# Reviewing a nanobody against a UPF0122 protein

A phenylalanine on the target's first helix was the landmark of this site, set among acidic residues and next to a polar helical face. The target was UPF0122 protein SAMN02746064_00083 from Eubacteriaceae, possibly a single domain of it. Nothing was measured: all structures and effects below came from computational prediction.

Target sequence: MDKFFEIPILYDYYGDFLTDKQKQAIYFYYNLNYSLAEIGEKMGITRQGVRDTLVRSEEALYNFEEKLKLVEKFNRINKVISDSITGLKKAQDHISDRIAVDEIKKVQAELEGLLEEN

Starting nanobody, numbered sequentially rather than by an antibody scheme: EVQLLESGGGLVQAGDSLRLSCAASGRTSIIKIYGWFRQAPGKEREFVAAIRRKGGNTYYADSVKGRFTISRDNAKNTVYLQMNSLKPEDTAIYYCAAAYIYAGSSLVSPSGYNYWGQGTQVTVSS

Modelled complex:
């Protein structure tokens, strides 16, 4: 169950470090929801070969995150940015200075741009 | 700023189909995940389905697997819920939701989502 939610996220960050065969297997299984048999037909290998490729690919993705922690770091960063945007919006409700509100809105736009990048 | 607007709710008979739409507007490029939740009278809001914006990966509550299909059209910034073989138990207010962080298994929880629509009523009579 946890792999079902986690592997697509790890693939977004680390998929390019996988071999072409590994990338194909992960994409077919998790993104396109093909069965092992269907993937085997598309890749020209057995169902067991697909299963073996998926297991190795999943292990590689988890190992990348264990060492690099990019998903953890960007989730933490995004949460802080999200909370900051919320806080700035609440602060605007208590400020009547139009110049100050405009500066806060500029900072909000920059923070929203960072969320887009992550 | 992201705004979500649901449509397509209504009154239908058991066994019927219904398609819900949710139009996203504003800075929609920050959205990572769209979700559908529902809330029946006297119950807590519960997860129905989710779809990742970029990867297109889908997730379903066990109670709707095989009957409901979530999809999205990124060019229109719209997410859909095709509901087939509707049952009286599916009667609820259906809410569209969106998140700009990846929450892992929290995507099945309301706390994993940052933006919410107003809801659309679906009533399934026997």

At the start, the binder's Y59, S105, L107 and V108 surrounded that phenylalanine, the target's F5. Binder residues E1, R27 and R52 formed salt bridges with the target's K89, E112/E116 and D12, respectively. Each mutant was built on the current lead and compared with it.

## N57D

When N57D was introduced, the predicted complex was much weaker. In CDR2, N57 had rested on the target's P8 and hydrogen-bonded to its N31 and Y30 backbone. The mutant could not be placed reliably, perhaps because aspartate lacks the amide's hydrogen-bond donor and brings negative charge to an acidic region.

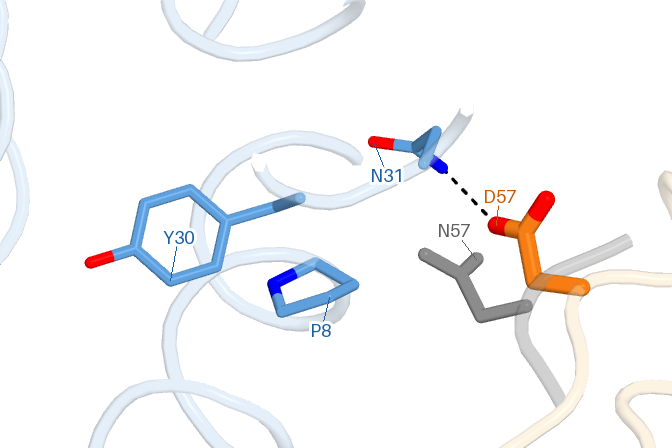
N57D near the target's P8, Y30 and N31, with the old side chain gray, the new one orange and target residues blue. Here and below, any dashes link polar atoms that lie close in one sampled model; the description keeps to bonds found in a majority of the models.

## K32D, Y59K and I101L

Variant K32D/Y59K/I101L was predicted to be strongly affinity-lowering. K32 in CDR1 had grazed the target's C-terminal end, Y59 in CDR2 had covered its F4 and F5, and I101 in CDR3 had met its N78. No dependable binding mode emerged. Acid near the target's E116 and a lost aromatic ring were both plausible causes.

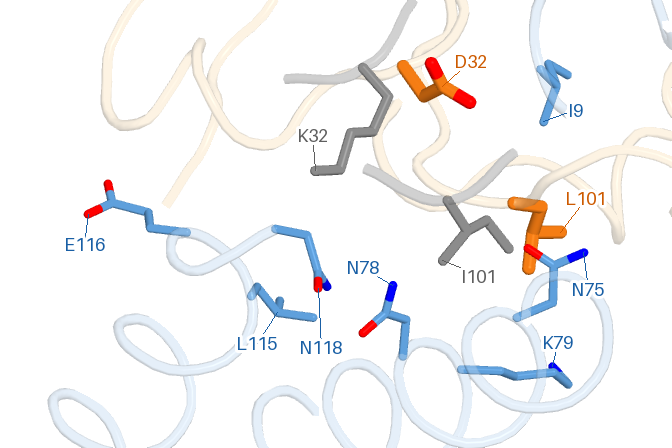
I101L and K32D with the target's N75, N78, K79, L115, E116 and N118.

## Y100M

Note on Y100M: predicted binding stayed about level. The CDR3 tyrosine had lain against the target's S82 and hydrogen-bonded to it. Methionine kept only the packing, suggesting that the bond was dispensable. The starting design remained the current lead.

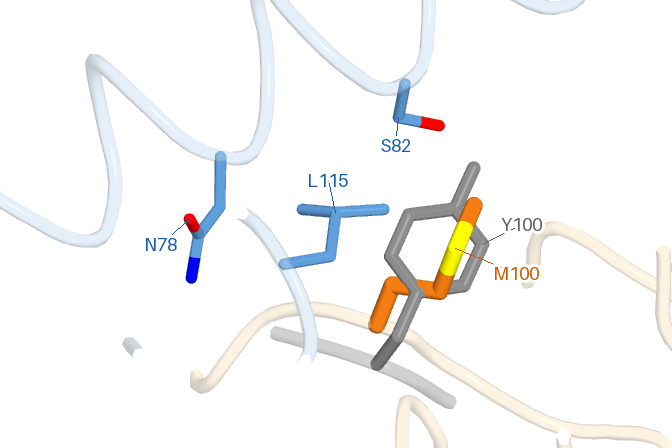
Y100M beside the target's N78, S82 and L115.

## I30S and Y100V

With I30S and Y100V introduced, the modelled complex was tighter. In CDR1, serine still met the target's L115 and E116, as isoleucine had. V100 exchanged the target's S82 for L115, a natural partner for a small hydrophobic side chain, and the binder's K54 reached the target's D12. Neither mutation could be credited alone, and both were carried forward.

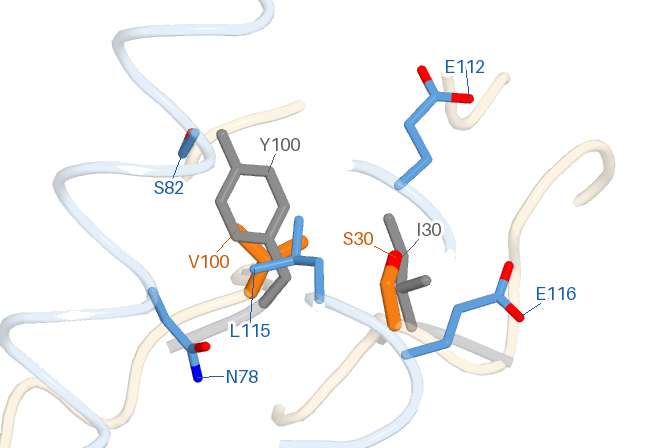
Y100V and I30S with the target's N78, S82, E112, L115 and E116.

## I101N

Variant I101N was computed to be affinity-lowering. Asparagine touched the target's N78 as isoleucine had, but the binder's R52 lost a backbone hydrogen bond to the target's P8, and K54 left the target's D12. Isoleucine's branched, nonpolar shape may have helped seat the loops. The current lead stood.

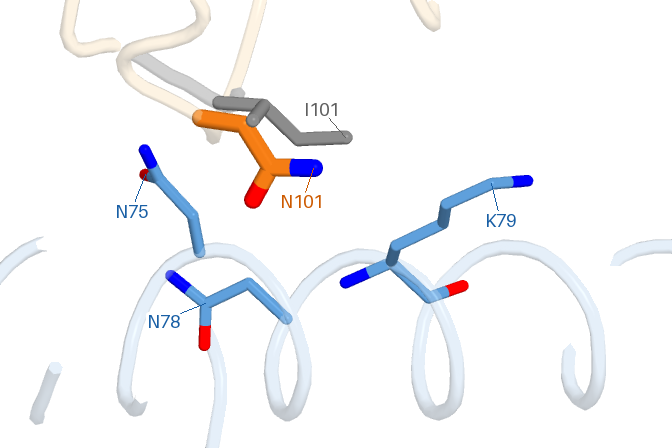
I101N facing the target's N75, N78 and K79.

## G55T, N57S and G104S

Note on G55T, N57S and G104S: expected binding fell sharply. The binder's G55 backbone and N57 had both hydrogen-bonded to the target's N31, while G104 in CDR3 had skimmed its F5. The mutant's position was too uncertain to interpret, though shortening residue 57 and replacing flexible glycines could each have hurt.

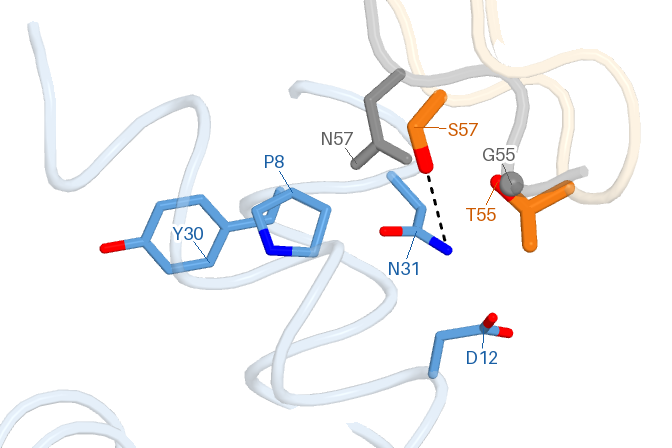
N57S and G55T near the target's P8, D12, Y30 and N31.

## R53W, Y102D and G104L

When R53W, Y102D and G104L were introduced, the predicted complex was tighter. CDR2 residue 53 had no stable target contact before or after, and L104 only brushed the target's F5. In CDR3, D102 kept tyrosine's contact with the target's I9 and backbone hydrogen bond to its N75, despite lying near the like-charged target D12. The binder's R52 also reached I9. These contacts did not readily explain the gain. All three mutations entered the current lead.

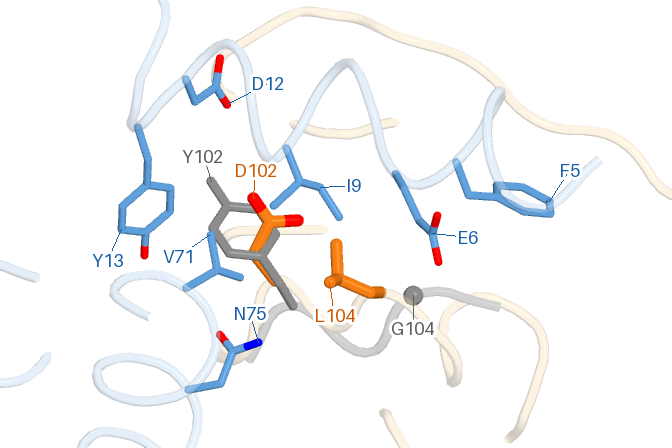
Y102D and G104L among the target's F5, I9, D12, Y13, V71 and N75.

## N57V and Y59W

Variant N57V/Y59W was modelled as affinity-lowering and was dropped. W59 kept tyrosine's contact with the target's F5 and added packing and a backbone hydrogen bond at its F4. V57 stayed on the target's P8 but could not reproduce asparagine's bonds to Y30 and N31, and the binder's G55 also released N31. Those polar losses may have outweighed the larger ring.

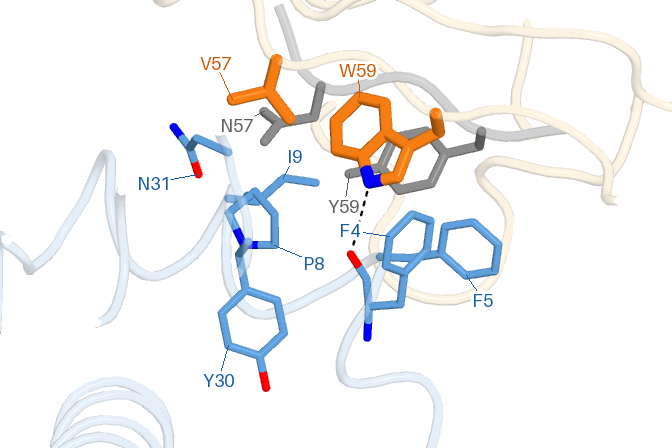
Y59W and N57V with the target's F4, F5, P8, Y30 and N31.

## G55L, I101Y and L104D

Note on G55L, I101Y and L104D: computed binding dropped steeply. L55 kept its backbone bond and added contacts with the target's P8 and Y11. Y101 retained isoleucine's contacts with the target's N78 and K79 but lost N75. D104 reached the target's M1 and F5, yet sat close to its E6. Charge repulsion there was one possible cause.

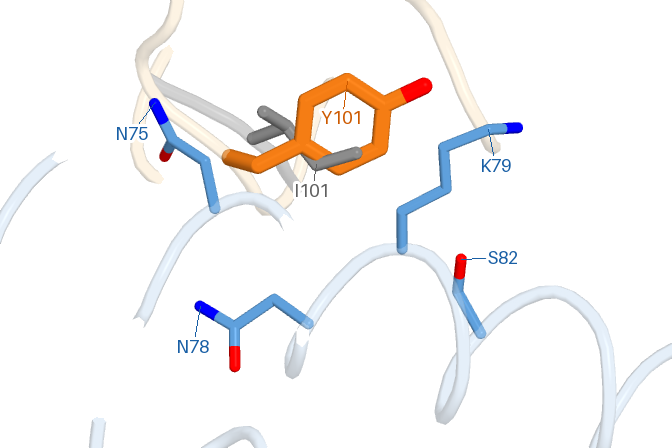
I101Y beside the target's N75, N78, K79 and S82.

## N114S

Once N114S was introduced, the predicted complex was tighter. This CDR3 residue gave up its hydrogen bond to the target's S82 and scarcely touched it afterwards. Elsewhere, the binder's I33 and R52 closed onto the target's F5 and K54 formed a salt bridge with its D12, while R27 lost packing against its E116. The shorter side chain may have let the nanobody settle toward the first helix. This mutant became the current lead.

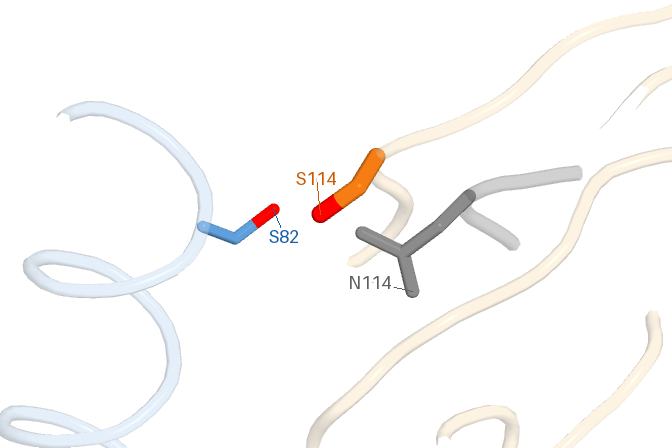
N114S next to the target's S82.

## T58P, Y59R and S114P

Variant T58P/Y59R/S114P was predicted to be strongly affinity-lowering. Binder positions 58 and 114 remained peripheral, and R59 met the target's D2 and F5 as tyrosine had. However, the binder's N57 left the target's F5 and P8 for F4 and Y30, and K54 lost packing on its D12. The prolines may have distorted the loops, or arginine may have replaced the ring poorly.

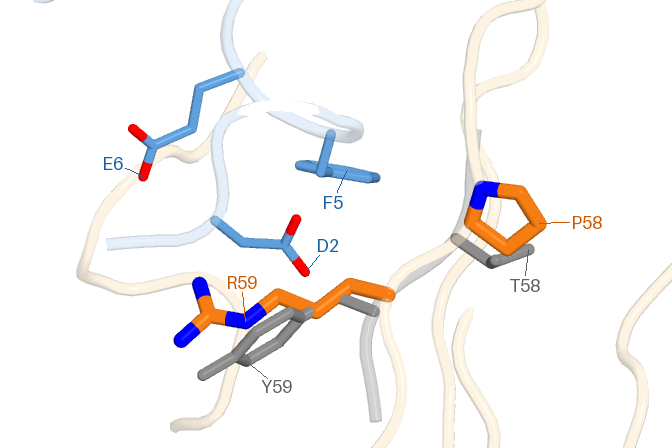
Y59R and T58P near the target's D2, F5 and E6.

## I33V, R52S and Y59W

Note on I33V, R52S and Y59W: modelled binding went far down. All three original side chains had contacted the target's F5, and R52 had also reached its I9 and paired with its D12. No reliable complex was obtained. Serine could supply neither arginine's reach nor its charge, making it a plausible but unproven cause.

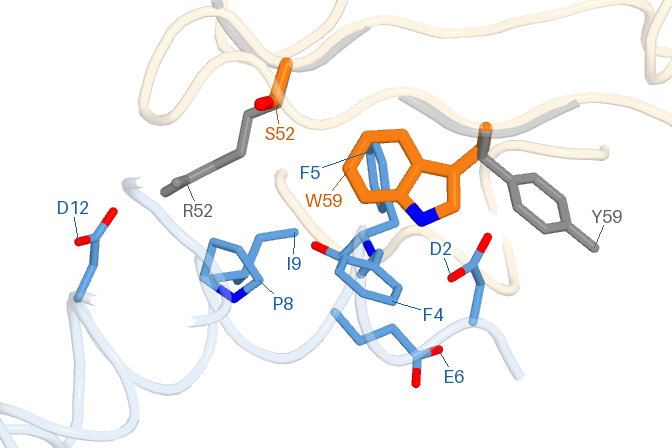
Y59W and R52S, laid onto the earlier design's pose, with the target's D2, F4, F5, P8, I9 and D12.

## I51L and A103T

When I51L and A103T were introduced, the computed complex was much weaker. CDR2 residue 51 lost its faint contact with the target's F5, while CDR3 residue 103 went from grazing the target's F5, I9 and N75 to pressing on N75. The binder's I33 and R52 left F5, and the K54 salt bridge broke. Added bulk at 103 may have shifted the fit.

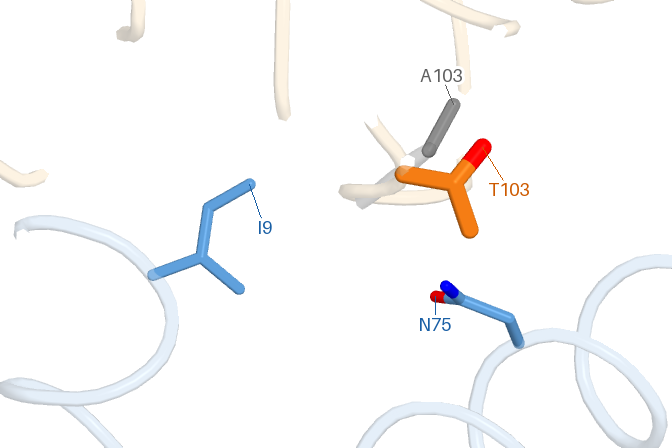
A103T near the target's I9 and N75.

## I33Y and L104Q

Variant I33Y/L104Q was expected to be strongly affinity-lowering. I33 had rested on the target's F5, whereas tyrosine only skimmed its I9. L104, by then nestled against the target's E6, I9 and V71, became a glutamine touching F5 instead. New hydrogen bonds elsewhere apparently could not offset the lost hydrophobic fit and the broken K54 salt bridge.

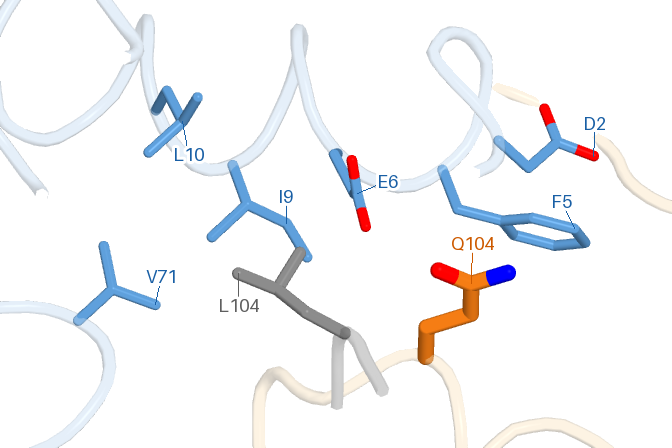
L104Q among the target's F5, E6, I9, L10 and V71.

## D102Y

Note on D102Y: predicted binding fell substantially. The restored tyrosine kept aspartate's contacts with the target's I9, Y13 and N75, but lost its hydrogen bond to Y13. The binder's L104 also came away from the target's I9 and V71. This isolated reversion suggested that, in this background, the compact aspartate both accepted a useful bond and let L104 seat.

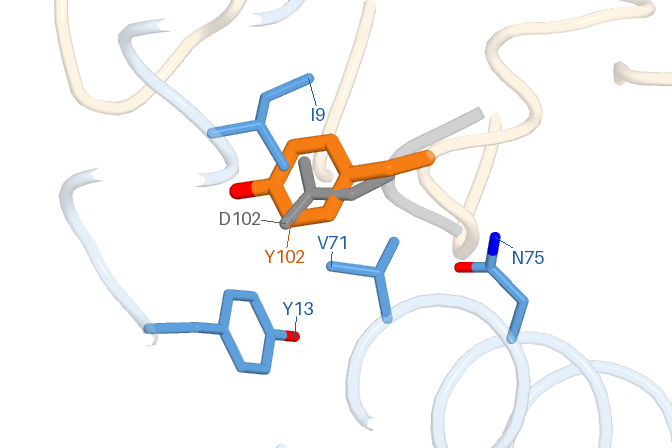
D102Y with the target's I9, Y13, V71 and N75.

## The final design

The best design was the N114S mutant, which also carried I30S, R53W, Y100V, Y102D and G104L. It was predicted to bind far better than the start, with a confidently modelled interface.

Final sequence: EVQLLESGGGLVQAGDSLRLSCAASGRTSSIKIYGWFRQAPGKEREFVAAIRWKGGNTYYADSVKGRFTISRDNAKNTVYLQMNSLKPEDTAIYYCAAAVIDALSSLVSPSGYSYWGQGTQVTVSS

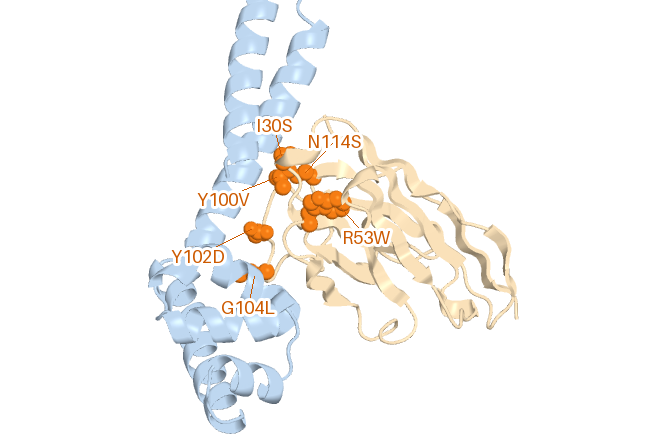
The final complex, with the target pale blue, the binder pale orange and side chains differing from the start as orange spheres.

## What this target wants

The predictions favored enclosing the target's F5 with the binder's I33, R52, N57, Y59 and L107, and covering its I9 and V71 with an aliphatic side chain such as L104. They favored positive charge opposite the target's acids, with R52 and K54 at D12 and R27 at E112. In CDR3, they preferred aspartate to tyrosine at 102, facing the target's Y13, isoleucine to asparagine at 101, and serine to asparagine at 114. A small hydrophobic residue at 100 suited the target's L115, and hydrogen bonds to its S82 appeared expendable.

The clearest changes to avoid were acid at binder position 57 and a return to tyrosine at 102. Polar or acidic residues at 104, bulk at 33 or 103, loop prolines, and loss of R52 or Y59 also accompanied poorer predictions, though only in combined mutants.